# Designing a minibinder for a DUF371 domain-containing protein

Target, a DUF371 domain-containing protein from Desulfurococcaceae: MEGCEVYVDVVKFKGHENIKATHKTTLEITKEDYLTPRGDCIIGVSASKGLSDLRPEVKQALKSSKSRVFLLIVDAEGNYDVVSGVGDPRLELSDPTRIIVRKSNYISPNTLFINADKAAKDLNVNIIRNLRSGNQAIALIVVLTCKN

Starting binder: DEEEKFKKMLKSALAKAIIEDREDLREEFDGDDDAERLLENVESNLELFSDLIVDYFEKQGKEEDEKKQ

Predicted complex (target, then binder):
């Protein structure tokens, strides 16, 4: 824990009546304001940021396989969840619209971090219920870079 | 003592990010009560979030110790 630096960004988003959150390996937050039932990884719409909008220092910190990454989600009723994973130097972080977290190590321009411990299906059901009713939520992206 | 120092750093970084985001939003979403309530929900849980992050670090260290045995 000695020699750690912390980088944080904030993304606000809304729920949507079509949120299913049943995808087994990913979760997604998007700037788009629509969602069809086919989008089973999407947990939030109308996001304040896509990946390209993240702070430069957060994006730089994400580009290391030694970075530990946490997605903290809080809804309007105070329910929360935490998803943890790792960064990677191959992350492009260039998608202007979508933010995707993956349990796998697959990387595309929309990937925030990989090797995550939770996907959409694994999230706190109370959060998903509130998001399906259209309520808002906040995601905090926390990146820890520590010297070993 | 080192754990407490680390938690304090985490709480400070989280608080700073909330403050910076709140100022940006006030310029564009003045009067948005839902946005303010969401930010307050995060602020009221800073200790909890810091504890959760520390727990993830401790879990990683535990796995490394088990592999060395």
């Amino acid at each position: 824990m000695e020699g750690c630096e912390v980088y944080v960004d904030v993304v606000k988003f809304k729920g949507h009546e079509n949120i299913k959150a049943t995808h087994k390996t990913t979760l997604e937050i998007t700037k788009e304001d629509y969602l069809t039932p086919r989008g089973d990884c999407i947990i939030g719409v109308s996001a304040s940021k896509g990946l390209s909008d993240l702070r430069p220092e957060v994006k730089q910190a994400l580009k290391s396989s030694k970075s530990r990454v946490f997605l903290l989600i809080v809804d309007a009723e105070g329910n929360y969840d935490v998803v943890s994973g790792v960064g990677d130097p191959r992350l492009e972080l260039s998608d202007p619209t979508r933010i995707i977290v993956r349990k796998s190590n697959y990387i595309s321009p929309n990937t925030l971090f990989i090797n995550a411990d939770k996907a959409a299906k694994d999230l706190n059901v109370n959060i998903i219920r509130n998001l399906r009713s259209g309520n808002q939520a906040i995601a905090l992206i926390v990146v820890l870079t520590c010297k070993n | 003592d080192e754990e407490e120092k680390f938690k304090k750093m985490l709480k400070s970084a989280l608080a700073k990010a909330i403050i910076e985001d709140r100022e940006d939003l006030r310029e564009e979403f003045d009067g948005d009560d839902d946005a303010e309530r969401l930010l307050e929900n995060v602020e009221s849980n800073l200790e909890l979030f810091s504890d959760l992050i520390v727990d993830y670090f401790e879990k990683q260290g535990k796995e490394e110790d088990e592999k060395k045995q």

All structures and binding outcomes here come from prediction, and none has been measured.

## Design 1

Problem: Is the binder's Ile53Leu variant worse at binding the target than the starting design?

Solution: No, it is predicted to be better. On binder helix 2, Ile53 rests against target Phe70. Leucine keeps that contact and also reaches target Val142, while binder Phe57 gains a contact with Phe70. Leucine branches farther from the backbone, which may fit this hydrophobic patch better. This variant becomes the working design.

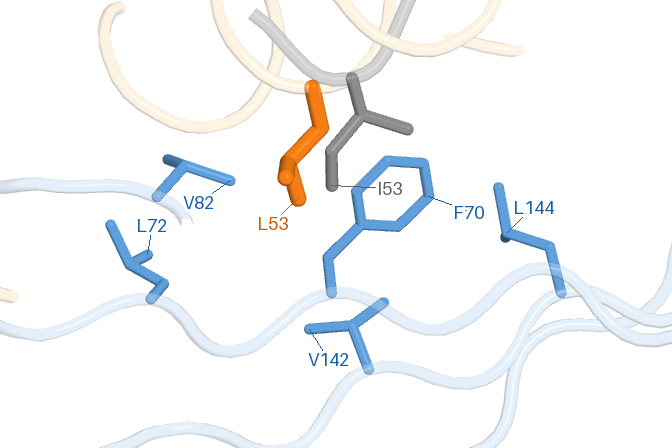
Ile53Leu, with the old side chain in gray, the new one in orange, and target Phe70, Leu72, Val82, Val142 and Leu144 in blue. In every panel, a dashed line is a polar contact in that particular model; a bond that most other predictions lack is treated as absent in the text.

## Design 2

Problem: If we swap in Asp51Gln, does the binder hold onto the target any differently?

Solution: Yes, it is predicted to hold on better. Neither residue makes a lasting target contact from this helix 2 position, so the contacts do not explain the gain. Glutamine's greater preference for helices may contribute. The mutation is kept.

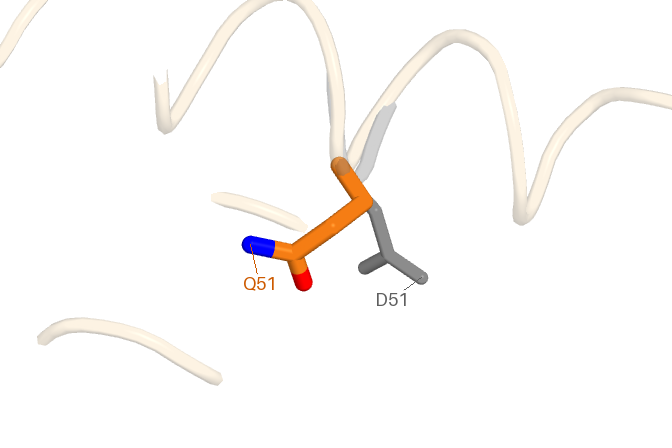
Asp51Gln, with no target residue near enough to be drawn.

## Design 3

Problem: Would Leu14Phe likely compromise the binder's hold on the target?

Solution: Yes, the predicted hold is far weaker. On helix 1, Leu14 touches target Val8, and phenylalanine extends to Leu140 and Val142 as well. However, binder Val42 loses target Leu140, and binder Asp21 trades its salt bridge with target Lys12 for others. The ring probably crowds the interface and displaces its neighbors. Leu14 stays.

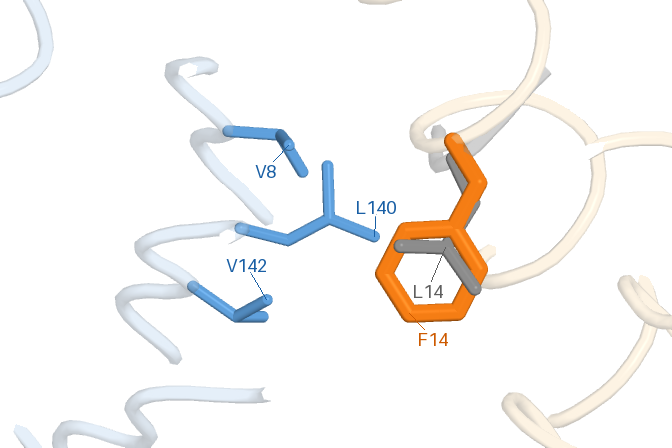
Leu14Phe beside target Val8, Leu140 and Val142.

## Design 4

Problem: For binding to the target, is Leu38Phe an upgrade or a downgrade?

Solution: A predicted downgrade. Leu38, on helix 2, nestles among target Asp75, Ala76, Gln136, Ala137 and Ile138. Phenylalanine gains target Val74 but loses Gln136, and binder Asp21 and Val42 change contacts as in design 3. A flat, rigid ring may suit this site less well than leucine, which stays.

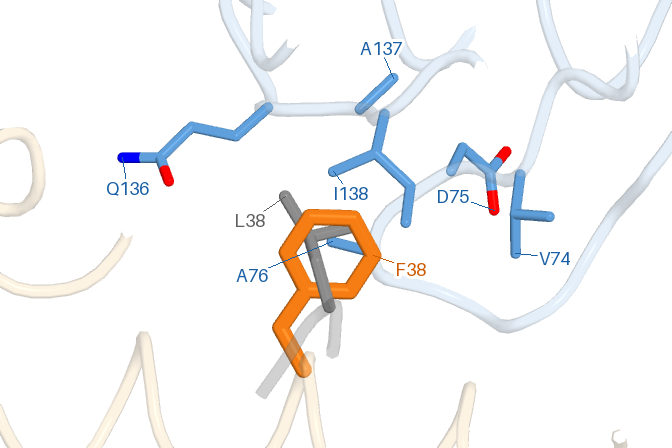
Leu38Phe among target Val74, Asp75, Ala76, Gln136, Ala137 and Ile138.

## Design 5

Problem: Is binding worse or better with Ala13Leu, Leu38Phe and Gln60Arg?

Solution: Far worse, according to the prediction. In the working design, Ala13 meets target Val6, Leu38 lies by target Ile138, and Gln60 contacts target Arg68 and Gly85. The variant cannot be placed reliably, so its contacts are unknown. Leu38Phe is unfavorable alone, and extra bulk at position 13 may compound that. None is kept.

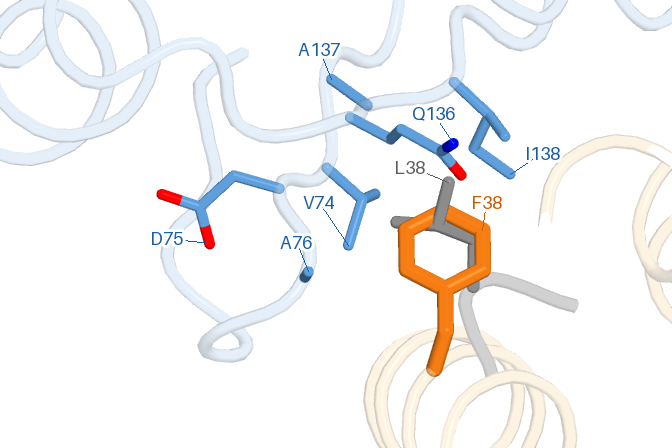
The Leu38Phe mutation, with target Val74 to Ala76 and Gln136 to Ile138.

## Design 6

Problem: Do Asp34Asn, Leu53Glu and Phe57Trp reduce the binder's affinity for the target?

Solution: Yes, predicted affinity falls sharply. Beforehand, Asp34 only grazes target Gln136, Leu53 covers target Phe70 and Val142, and Phe57 meets target Met1, Arg68, Leu144 and Cys146. No trustworthy bound structure emerges afterward. Burying glutamate's charge in a nonpolar patch is a plausible cause, though tryptophan's bulk could also matter. All three are dropped.

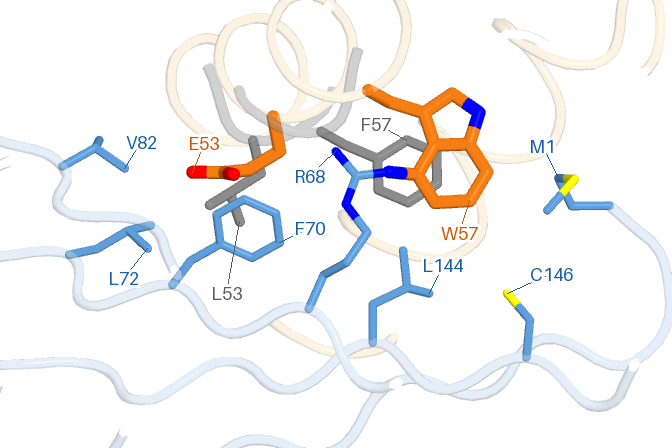
Phe57Trp and Leu53Glu near target Met1, Arg68, Phe70, Leu144 and Cys146.

## Design 7

Problem: Is the Leu52Phe variant worse at binding the target than the working design?

Solution: No, it is predicted to be about equivalent. Leu52, on helix 2, leans on target Tyr80. Phenylalanine adds target Val82, but binder Leu53 loses target Val142, so gains and losses may cancel. Leu52 stays.

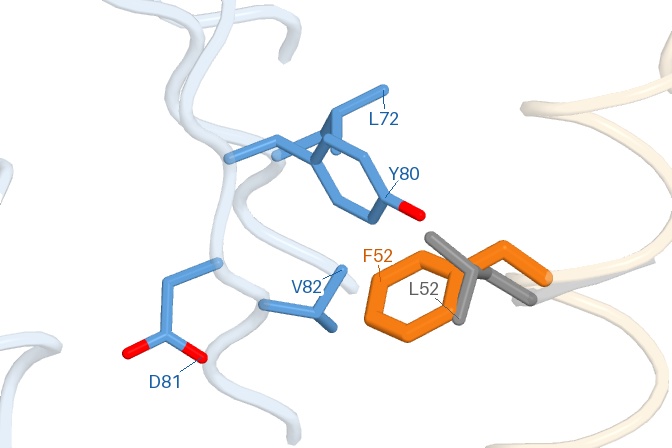
Leu52Phe beside target Leu72, Tyr80, Asp81 and Val82.

## Design 8

Problem: If we swap in Leu53Tyr, Tyr56Arg and Gln60Glu, does the binder hold on any differently?

Solution: Yes, it is expected to lose much of its hold. Binder Leu53 and Tyr56 originally share target Phe70, with Gln60 against target Arg68. The variant's placement is too uncertain to read contacts from. Crowding at position 53 and a charge replacing the ring at 56 could both disrupt hydrophobic packing, but their effects cannot be separated. The working design stands.

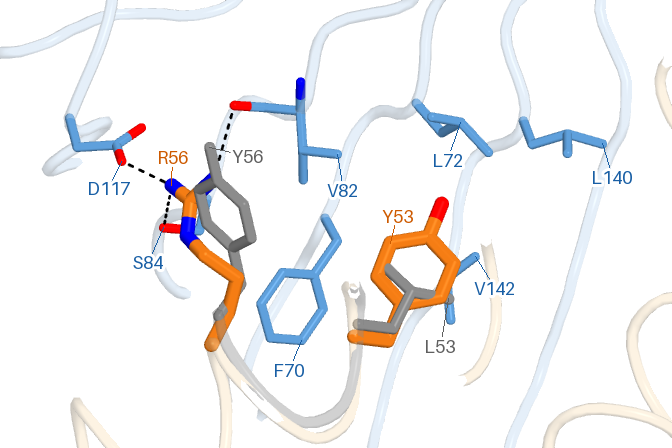
Tyr56Arg and Leu53Tyr near target Phe70, Leu72, Val82, Ser84 and Val142.

## Design 9

Problem: Would Leu39Tyr, Leu52Asn and Leu53Ala likely compromise the binder's hold?

Solution: Yes, the modelled hold weakens. On helix 2, Tyr39 reaches target Lys12 and Ile138, where leucine only brushes Ile138, and Asn52 adds a hydrogen bond to target Tyr80. Ala53, however, loses target Val142 and scarcely reaches Phe70. That lost packing may outweigh the additions, although no mutation is isolated. None is kept.

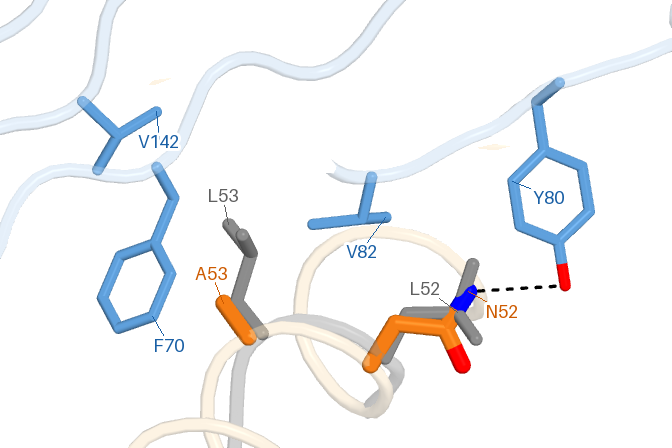
Leu52Asn and Leu53Ala with target Phe70, Tyr80, Val82 and Val142.

## Design 10

Problem: For binding, is the variant with Asp21Glu, Leu38Tyr and Glu64Asp an upgrade or a downgrade?

Solution: A computed downgrade. Binder Glu21 retains target Val10 and Lys12, Tyr38 adds hydrogen bonding to target Gln136, and Asp64 turns a faint contact with target Arg68 into a salt bridge. Meanwhile, binder Leu14 loses target Val8 and binder Phe57 loses target Met1. A ring at position 38 may again be unfavorable, though the other mutations could contribute. All three are dropped.

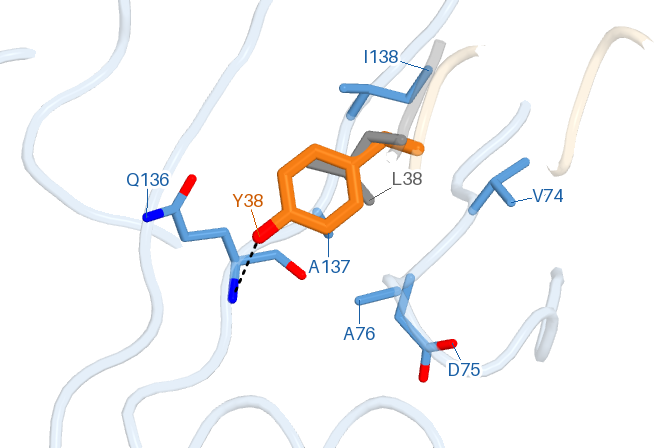
Leu38Tyr among target Val74 to Ala76 and Gln136 to Ile138.

## Design 11

Problem: Is binding to the target worse or better with Gln60Asn?

Solution: Neither; predicted binding is about unchanged. The shorter amide, late in helix 2, still touches target Arg68 but gives up a hydrogen bond to the backbone of target Gly85. That bond apparently contributes little. The mutation is not adopted.

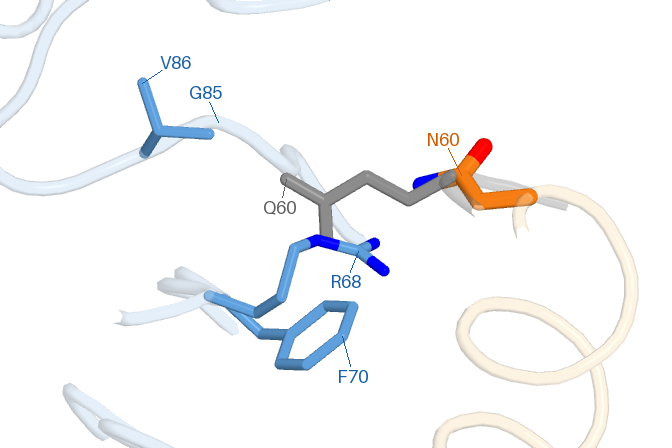
Gln60Asn beside target Arg68, Phe70, Gly85 and Val86.

## Design 12

Problem: Do Lys5Arg, Leu39Tyr and Gln60Arg reduce the binder's affinity?

Solution: No, they raise predicted affinity. Binder position 5 has no lasting target contact either way. Tyr39 lies against target Lys12 and Ile138, which leucine largely misses, and binder Ile18 gains target Val10 and Ile138. Arg60 loses the bond to target Gly85 but stays against target Arg68 despite their like charges. Broader packing may explain the gain, though no single mutation can be credited. All three join the working design.

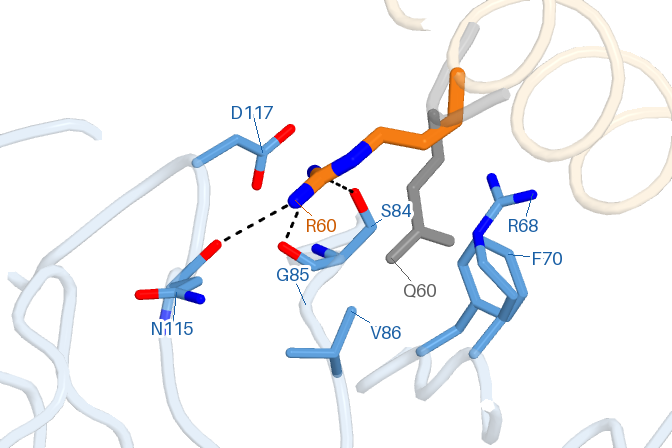
Gln60Arg near target Arg68, Ser84, Gly85, Asn115 and Asp117.

## Design 13

Problem: Is the Phe49Val variant worse at binding the target than the working design?

Solution: Yes, it is predicted to be worse. Phe49, midway along helix 2, spans target Leu72, Val74 and Tyr80. Valine reaches only Leu72, and binder Leu48 also loses Tyr80. The smaller side chain probably leaves this hydrophobic surface underfilled. Phe49 stays.

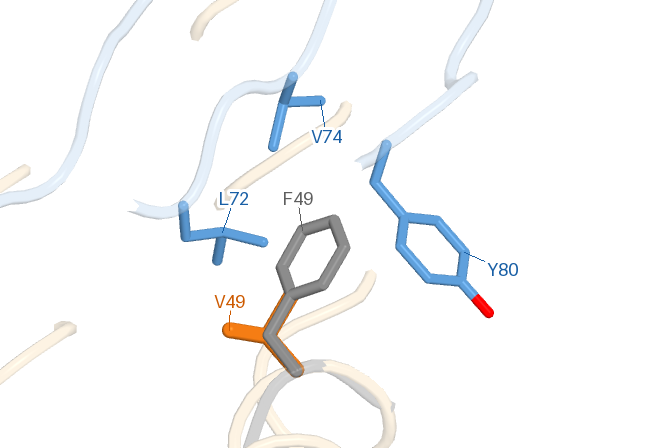
Phe49Val against target Leu72, Val74 and Tyr80.

## Design 14

Problem: If we swap in Phe6Tyr, Val42Pro and Phe57Tyr, does the binder hold on any differently?

Solution: Yes, the computed hold is much poorer. Both original phenylalanines contact target Met1 and Leu144, while Val42 touches target Val74. The variant has no dependable binding arrangement. Proline may distort helix 2, and the new hydroxyls may be costly to bury, but neither idea is tested alone. None is kept.

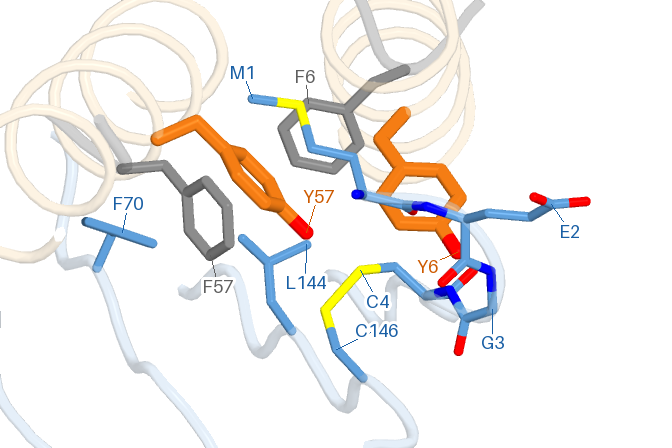
Phe57Tyr and Phe6Tyr, overlaid on the earlier design's pose, near target Met1, Cys4, Phe70, Leu144 and Cys146.

## Design 15

Problem: Would Phe6Ala, Leu14Arg and Asp32Ala likely compromise the binder's hold?

Solution: Yes, the predicted loss is large. On helix 1, Phe6 covers target Met1, Cys4 and Leu144, and Leu14 meets target Val8; the binder's loop residue Asp32 only skims target Gln136. The variant's contacts cannot be assigned with confidence. Removing a ring and bringing a charge to a nonpolar surface are both plausible causes. The working design stands.

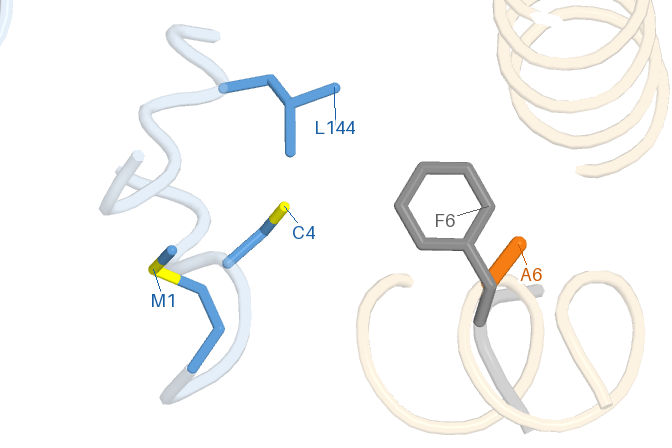
Phe6Ala beside target Met1, Cys4 and Leu144.

## Design 16

Problem: For binding to the target, is Gly61Val an upgrade or a downgrade?

Solution: A predicted upgrade. Glycine makes no consistent target contact, whereas valine rests against target Arg68. The charge of binder Arg60 also no longer sits close to that of Arg68. Added packing, reduced repulsion and a less flexible helix 2 may all help. The mutation is kept.

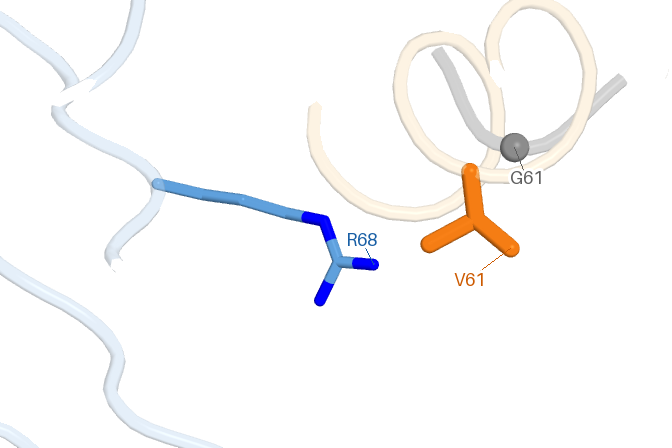
Gly61Val next to target Arg68.

## Design 17

Problem: Is binding worse or better with Leu38Phe in the current working design?

Solution: Worse, the prediction says. Phenylalanine retains most of leucine's partners but loses target Asp75. On helix 1, binder Leu14 loses target Val8, and binder Ile18 loses target Val10 and Ile138. As in design 4, the ring seems to disturb packing beyond its own site. Leu38 stays.

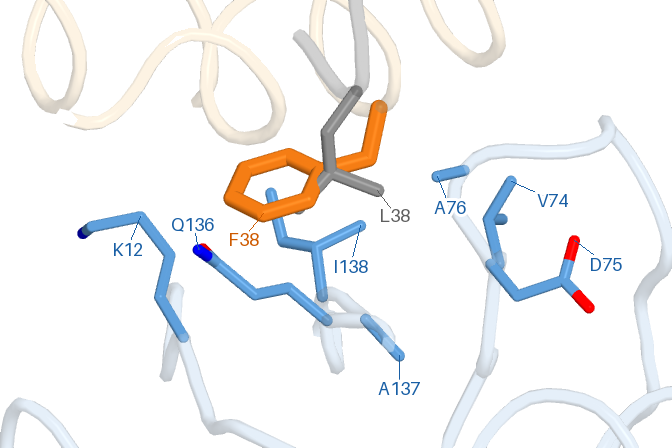
Leu38Phe with target Lys12, Val74 to Ala76 and Gln136 to Ile138.

## What this target wants from a binder

The best overall is design 16, which carries Lys5Arg, Leu39Tyr, Asp51Gln, Ile53Leu, Gln60Arg and Gly61Val. It is predicted to bind far better than the starting design, with a confidently modelled interface.

Final binder: DEEERFKKMLKSALAKAIIEDREDLREEFDGDDDAERLYENVESNLELFSQLLVDYFEKRVKEEDEKKQ

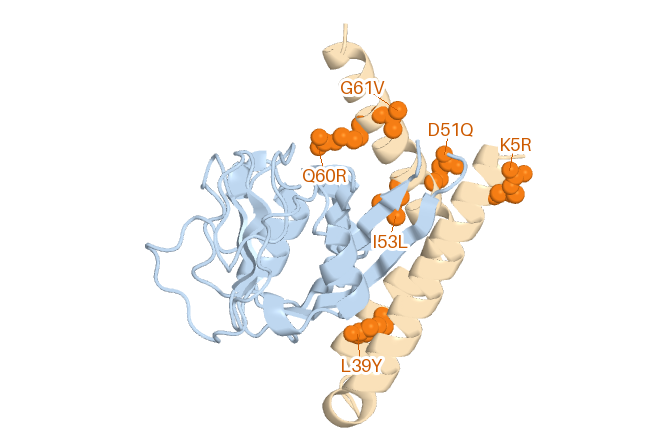
The final complex, with the target in pale blue, the binder in pale orange and side chains that differ from the start as orange spheres.

The predictions favor two helices laying closely fitted hydrophobic side chains across the target's strands. Single mutations give the clearest evidence: leucine at binder position 53 against target Phe70 and Val142, phenylalanine at 49 across target Leu72, Val74 and Tyr80, and leucine rather than phenylalanine at 14 and 38. Position 52 accepts either. Binder Phe6, Tyr56 and Phe57 supply further aromatic packing, though they are changed only in combinations.

Around this core, the predictions favor valine at binder position 61 beside target Arg68, glutamine at the noncontacting position 51, and binder Arg5, Tyr39 and Arg60 as a group. In the final model, binder Glu20, Asp21 and Glu64 form salt bridges with target Arg55, Lys49 and Arg68, respectively.

The predictions disfavor rings at binder positions 14 and 38 and a small side chain at 49. Less certainly, they argue against charge at 14, 53 or 56, alanine at 6 or 53, and proline within helix 2. A new contact is no guarantee of better predicted binding, especially when existing hydrophobic packing is lost along with it.